The target is an archaeal ArsR family transcriptional regulator.

Target sequence: MAKTLTEPDAERFVIELLRMRGPMTTREIEEIAQKEGKRCPDETVLFLTKLRSKGIIKGEISEERRGWVWSI

Starting minibinder: SVEEIKERIENLIDIVDELLRELMKIQRKLDRAVDEAMEENPEKSSEIFKIYEEISYKIIGQADILFEIKEKLEEILELLS

A model of the two together, with the target as the first chain:
């Protein structure tokens, strides 16, 4: 059963994931979170957009990946 | 009363959160429609993607504004504490 992370824990999870793996799409982040039994405190894309708005991560549209790609 | 005012501000924050969720719904529907359009029209794929990119940056720009509005509403709540 997936555990909904607190906001600080989810932020830490995303930062560490992007540090280890480099740029990732929303779907890729969701897949790894689900595989580890974890869930962001809202919709994943909304949480990532919030982190971008705070300047914690970057986001860019990628033609190759057909969507938003998130990075440190 | 101060308590009634605080409740009204909290309701406004809830509305902003709902708007943020609706923006993400628009983005998801756009992703799906554009992906299908590019698949069905490979000769126009680059042009379609360019428009998709422009719309997507406008959507996230609206999200940035809504996050700022929410932050300011939360500041009002703090002042009323």
């Amino acid at each position: 059963m997936a555990k909904t992370l607190t906001e600080p824990d989810a932020e830490r999870f995303v930062i560490e994931l992007l540090r280890m793996r480099g740029p990732m799409t929303t779907r890729e982040i969701e897949e790894i979170a689900q595989k580890e039994g974890k869930r962001c405190p809202d919709e994943t894309v909304l949480f990532l957009t919030k982190l971008r708005s705070k300047g914690i991560i970057k986001g860019e549209i990628s033609e190759e990946r057909r969507g938003w790609v998130w990075s440190i | 009363s101060v308590e009634e005012i605080k409740e009204r501000i909290e309701n406004l924050i809830d509305i902003v959160d709902e708007l943020l969720r609706e923006l993400m719904k628009i983005q998801r529907k756009l992703d799906r429609a554009v992906d299908e359009a590019m698949e069905e029209n490979p000769e126009k794929s680059s042009e379609i993607f360019k428009i998709y990119e422009e719309i997507s940056y406008k959507i996230i720009g609206q999200a940035d504004i809504l996050f700022e509005i929410k932050e300011k509403l939360e500041e009002i709540l703090e002042l009323l504490s």

All structures and outcomes here are model predictions, and none has been checked at the bench.

Round 1 is p.Ser46His/p.Ile60Met, and the predicted verdict is an improved binder. Ser46 only grazes target Glu63, whereas the longer histidine hydrogen-bonds to it. Met60 sits against target Thr49, Arg52 and Trp68, as isoleucine did. The new bond may explain the gain, though neither mutation is tested alone. Both enter the parent sequence, the best design so far.

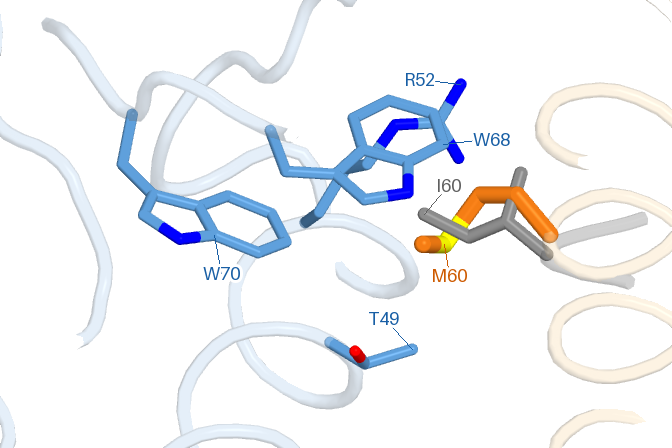
Binder p.Ile60Met, with the old side chain in gray, the new in orange, and target Thr49, Arg52, Trp68 and Trp70 in blue. Only one of the repeated predictions is pictured each time, with dashes for its possible hydrogen bonds; the text goes by what most predictions agree on, which may be fewer bonds.

In round 2, the p.Gln27Pro/p.Phe49Gln/p.Tyr57Phe variant's predicted binding falls far below the parent's. No reliable pose emerges, leaving only the old contacts as clues. Gln27 hydrogen-bonds to target Trp68, Tyr57 to the target's Ile61 backbone, and Phe49 covers target Ile61, Ser62, Glu63 and Arg66. Proline may distort the first helix, and glutamine may replace the ring poorly.

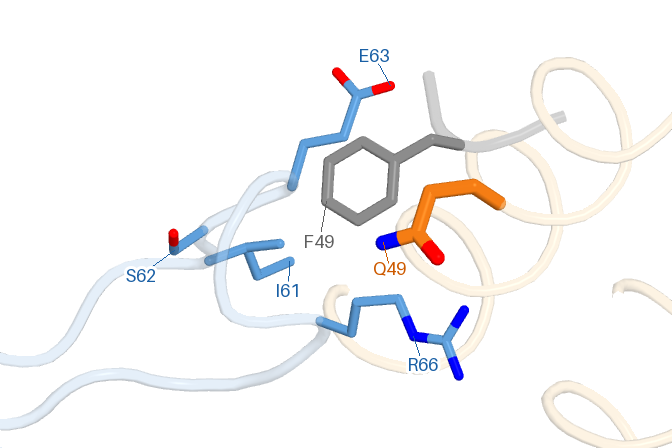
Binder p.Phe49Gln beside target Ile61, Ser62, Glu63 and Arg66.

When round 3 introduces p.Glu39Asp/p.Glu53Ala/p.Tyr57Leu, predicted binding improves. Asp39 forms a salt bridge with target Arg66, which Glu39 hardly reached. Ala53 still meets target Ile61, and Leu57 keeps the packing against target Ile61 and Trp68 without tyrosine's hydrogen bond. Binder Ser56 also replaces Gln27 as that tryptophan's hydrogen-bond partner. The added charge pair plausibly helps, and all three mutations carry forward.

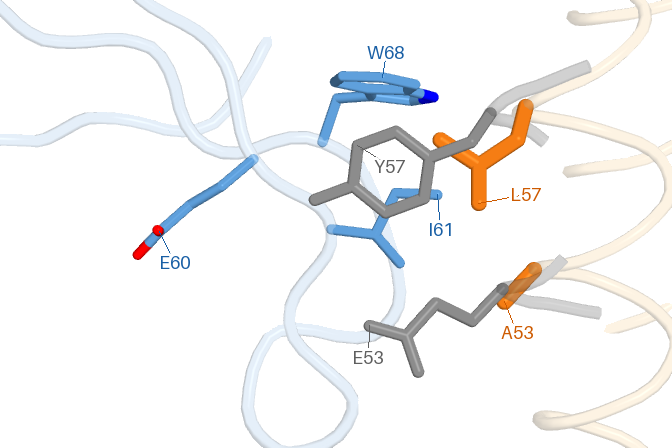
Binder p.Glu53Ala/p.Tyr57Leu with target Glu60, Ile61 and Trp68.

Round 4 puts p.Arg21His/p.Asp35Tyr in the binder, with poorer binding expected. His21 hydrogen-bonds to target Asp42 and Tyr35 leans on target Arg66, but each replaces a salt bridge to the same partner. These charged target residues seem to prefer an opposite charge, and the parent sequence stands.

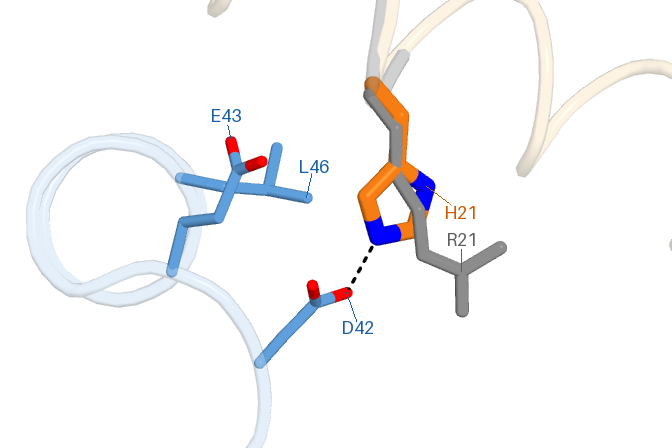
Binder p.Arg21His near target Asp42, Glu43 and Leu46.

With p.Ser56Arg/p.Met60His/p.Phe67Ile in round 5, the binder is predicted to bind far less avidly. It cannot be placed with confidence. In the parent, Ser56 and Met60 both meet target Trp68, while Phe67 spans target Leu46, Thr49, Lys50 and Ser53. A bulky arginine, a polar histidine or the missing phenyl ring could each spoil this fit.

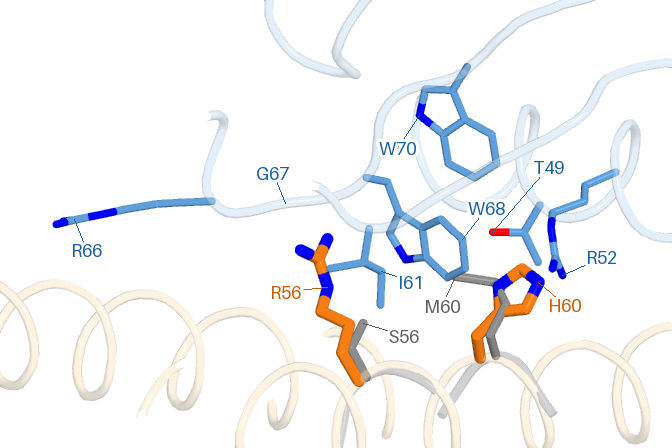
Binder p.Ser56Arg/p.Met60His among target residues including Thr49, Arg52, Ile61 and Trp68.

Round 6 is p.Met24Phe/p.His46Gly/p.Leu57Glu, and the computed verdict is an impaired binder. Phe24 adds contact with target Thr49, but Gly46 gives up the hydrogen bond to target Glu63. Glu57 loses target Ile61, perhaps because a carboxylate suits that nonpolar patch badly. Binder Arg21 also loses its salt bridge.

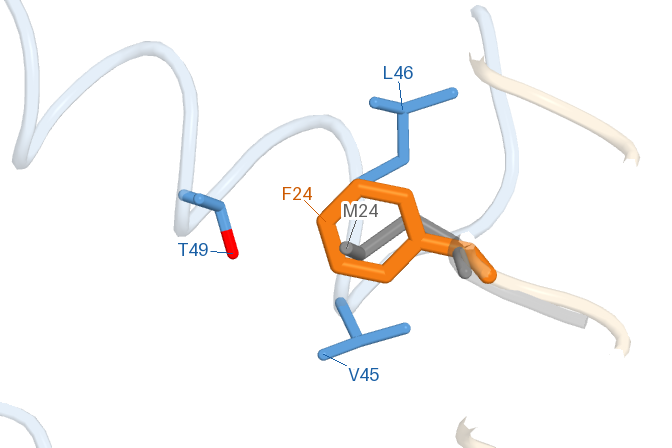
Binder p.Met24Phe against target Val45, Leu46 and Thr49.

In round 7, the p.Asp17Tyr/p.Ala53Ser variant outperforms the parent sequence in predicted binding. Asp17 has no steady partner, while tyrosine hydrogen-bonds to target Asp42 and lies against both it and target Leu46. Binder Ser53 keeps alanine's contact with target Ile61. Tyrosine's longer reach is a plausible cause, but the mutations arrive together and both are kept.

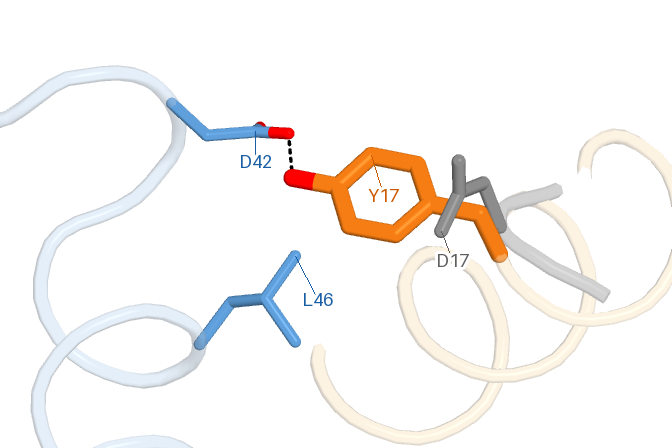
Binder p.Asp17Tyr beside target Asp42 and Leu46.

When p.Met24Phe/p.Ser56Thr/p.Glu78Lys is introduced in round 8, modelled binding is greatly weakened. Phe24 touches the same target residues as methionine, and position 78 stays off the interface. Thr56 rests on target Ile61 and Trp68 but lacks serine's hydrogen bond to the latter, suggesting that even an extra methyl group may be awkward here.

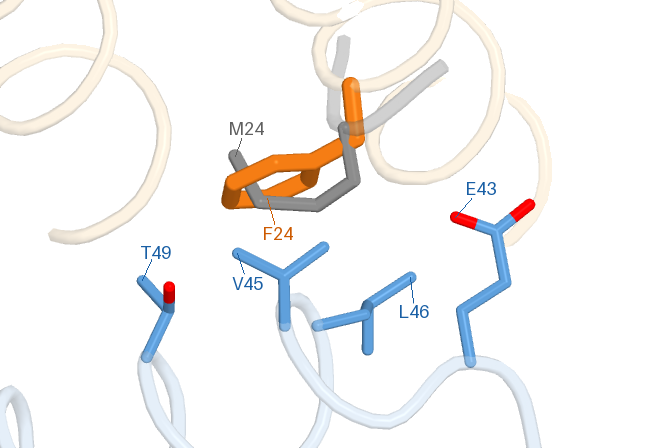
Binder p.Met24Phe with target Glu43, Val45, Leu46 and Thr49.

Round 9 brings p.Phe49Asp/p.Leu57Lys, likely a far poorer binder according to the prediction. There is no trustworthy pose to inspect. Both original side chains pack against target Ile61, with Leu57 also on target Trp68, so the cost probably comes from putting charges where hydrophobic groups fit.

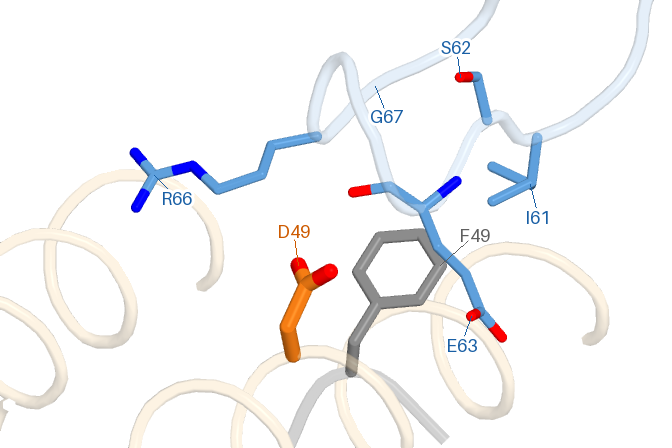
Binder p.Phe49Asp near target Ile61, Ser62, Glu63, Arg66 and Gly67.

With p.Pro42Lys/p.Glu43Lys/p.Lys70Glu in round 10, the model suggests the binder may well bind more avidly. Neither loop position, 42 or 43, makes steady target contact. Binder Lys70 sits near target Lys50, so glutamate presumably relieves repulsion, even without a lasting contact of its own. Binder Tyr17 shifts its hydrogen bond to that target lysine, and Leu20 settles onto target Leu46. All three mutations join the parent sequence.

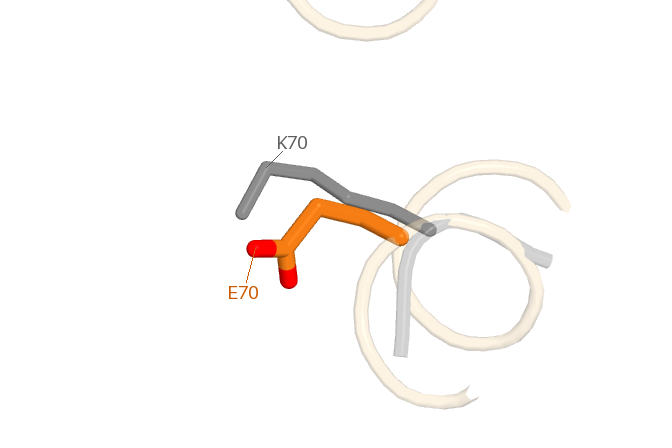
Binder p.Lys70Glu, with no target residue close enough to draw.

Round 11 is p.Lys6Met/p.Asn11Asp/p.Glu22Gly, and the predicted verdict is an equivalent binder. These first-helix positions have no stable target contact before or after, and the mutations are not kept.

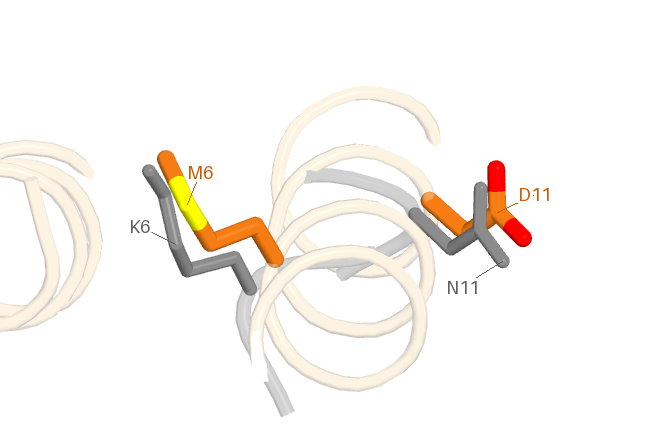
Binder p.Lys6Met/p.Asn11Asp, with no target residue in range.

In round 12, the p.Met24Phe/p.Asp35Ala/p.Glu74Arg variant's computed binding parallels the parent's. Ala35 forfeits a salt bridge and a backbone hydrogen bond with target Arg66, while Arg74 has no partner. Meanwhile Phe24 picks up target Thr49, and binder Glu70 pairs with target Lys50. Gains and losses may cancel, and the parent sequence is unchanged.

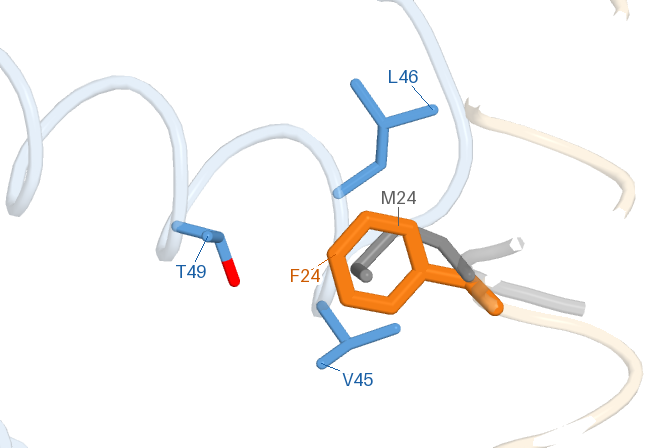
Binder p.Met24Phe facing target Val45, Leu46 and Thr49.

When round 13 introduces p.Arg21Asn/p.Phe49Tyr, predicted binding drops sharply. The short, neutral Asn21 loses the salt bridge to target Asp42. Tyr49 retains phenylalanine's contacts and adds a hydrogen bond to the target's Ser62 backbone. That points toward the lost arginine, although a penalty for burying the hydroxyl cannot be excluded.

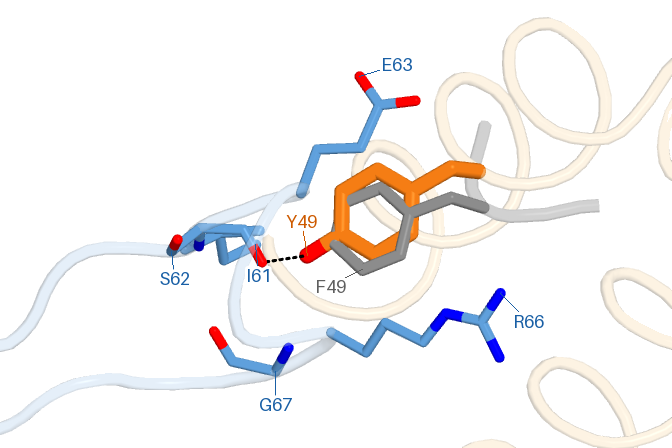
Binder p.Phe49Tyr with target Ile61, Ser62, Glu63, Arg66 and Gly67.

Round 14 puts p.Asn41Ala/p.Glu68Ala in the binder, which is expected to be on par with the parent sequence. Neither position engages the target. Binder Leu20 slips off target Leu46 at no apparent cost, and the parent is retained.

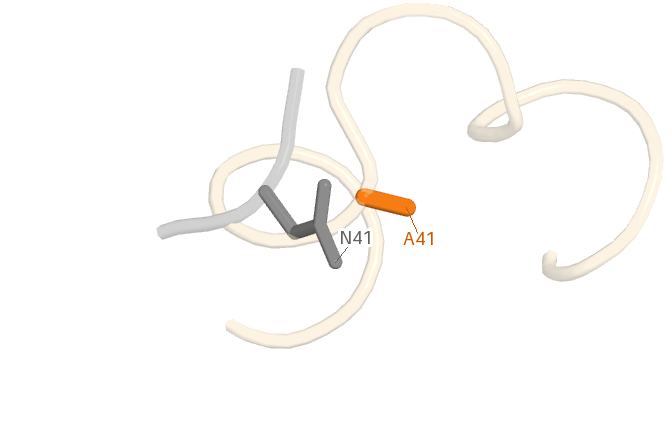
Binder p.Asn41Ala, with no target residue near enough to show.

With p.Lys44Asn/p.Leu73Phe in round 15, the binder is predicted to bind much as before. Loop position 44 and helix position 73 lack steady target contacts with either side chain, so the indifference makes sense. Neither mutation is adopted.

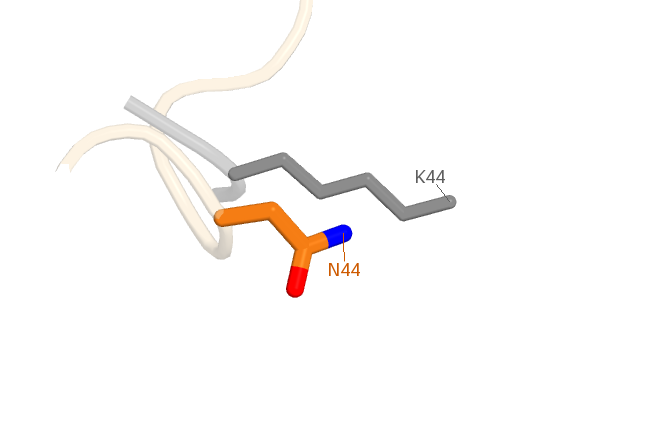
Binder p.Lys44Asn, with no target residue within drawing distance.

Round 16 is p.Phe49His/p.Ala63Leu, and the modelled verdict is a severely impaired binder. His49 hydrogen-bonds to the target's Glu63 backbone but abandons target Ile61, Ser62 and Arg66. Leu63 gains packing against target Thr49, while binder Ser56 loses its hydrogen bond. The smaller, more polar ring may cover too little surface, or the leucine may disturb the neighboring fit.

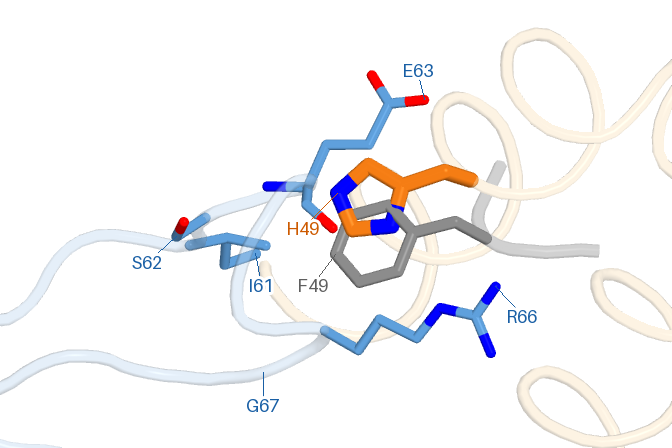
Binder p.Phe49His beside target Ile61, Ser62, Glu63, Arg66 and Gly67.

In round 17, the p.Lys25His/p.Ser53Tyr/p.Phe67Lys variant's predicted binding badly underperforms the parent's. His25 gains a hydrogen bond to target Glu43, and Tyr53 stays on target Ile61. Lys67, however, merely brushes the target helix that phenylalanine covered, and brings a like charge toward target Lys50, which loses its bond to binder Tyr17. Losing the ring looks the likeliest cause.

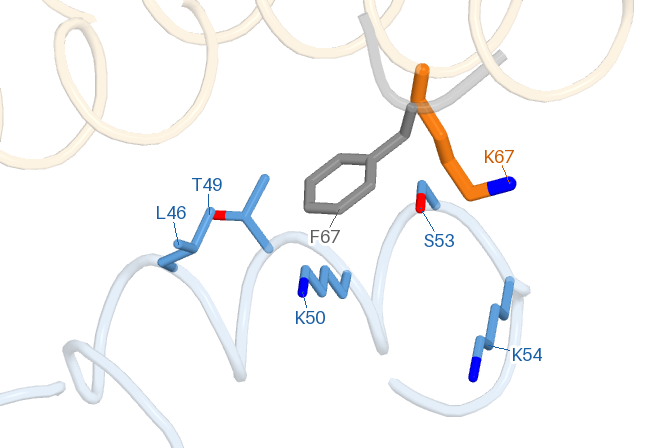
Binder p.Phe67Lys with target Leu46, Thr49, Lys50, Ser53 and Lys54.

When p.Leu20His/p.Asp64Glu/p.Glu71Gly is introduced in round 18, computed binding weakens. His20 still touches target Leu46, Glu64 still pairs with target Arg52, and position 71 has no partner, so the direct contacts explain little. The effect may be indirect, since binder Phe67 moves off target Leu46 and Thr49 toward target Lys54.

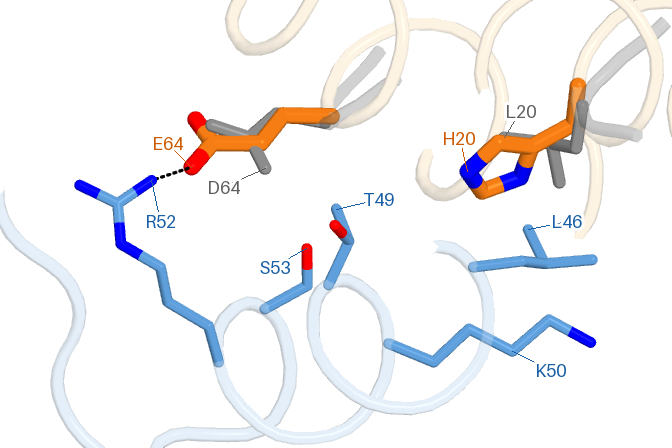
Binder p.Leu20His/p.Asp64Glu near target Leu46, Thr49, Lys50, Arg52 and Ser53.

Round 19 brings p.Leu20Ser/p.Tyr52Leu, expected to be a far poorer binder than the parent sequence. Ser20 scarcely reaches target Leu46, and Leu52 loses tyrosine's contact with target Gly67. Both substitutions shrink a packing side chain, which probably leaves the interface less well filled.

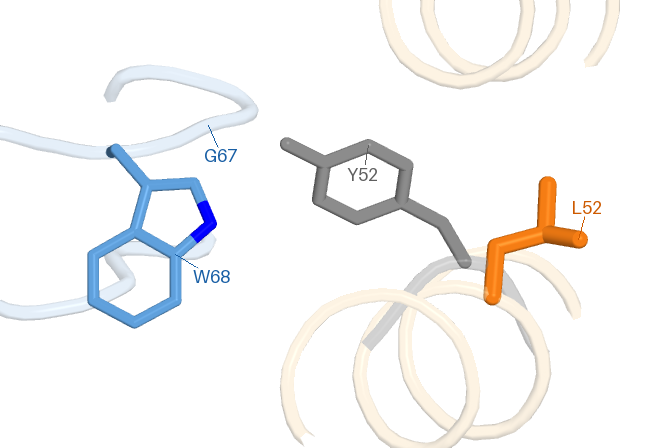
Binder p.Tyr52Leu beside target Gly67 and Trp68.

The best design overall is the parent sequence from round 10, combining the mutations of rounds 1, 3, 7 and 10. It is predicted to bind far better than the starting design, with a confidently modelled interface.

Final sequence: SVEEIKERIENLIDIVYELLRELMKIQRKLDRAVDEAMDENKKKSHEIFKIYSEISLKIMGQADILFEIEEKLEEILELLS

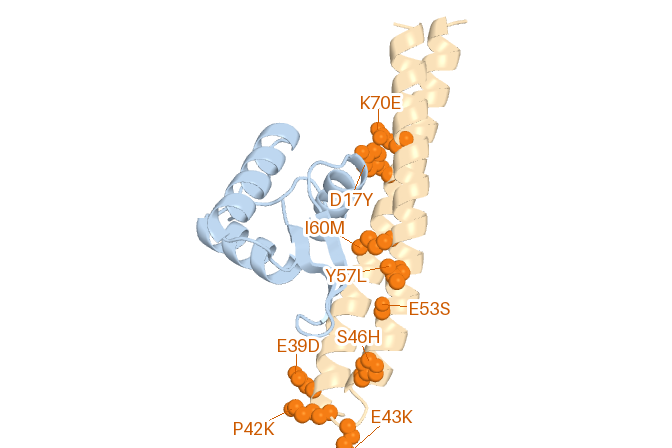
The whole final complex, with the target in pale blue, the binder in pale orange, and side chains that differ from the start as orange spheres.

Against this target, the predictions favor hydrophobic coverage of two patches. Binder Leu20, Met24, Met60 and Phe67 cover the target helix around Val45, Leu46 and Thr49, while binder Phe49, Tyr52, Leu57 and again Met60 cover the target strands around Ile61, Gly67 and Trp68. They favor phenylalanine at binder positions 49 and 67, and a small serine at 56 to hydrogen-bond with target Trp68. Every variant altering one of those three fares far worse, though always alongside other mutations.

Around that core, the predictions favor complementary polar groups: binder Arg21 for target Asp42, Asp35 and Asp39 for target Arg66, Asp64 for target Arg52, His46 for target Glu63, and Tyr17 for target Lys50. Of these, Asp35 appears dispensable in at least one combination. They disfavor charges on the hydrophobic patches, lysine near target Lys50, and probably proline within an interface helix, while mutations confined to positions away from the target make little predicted difference.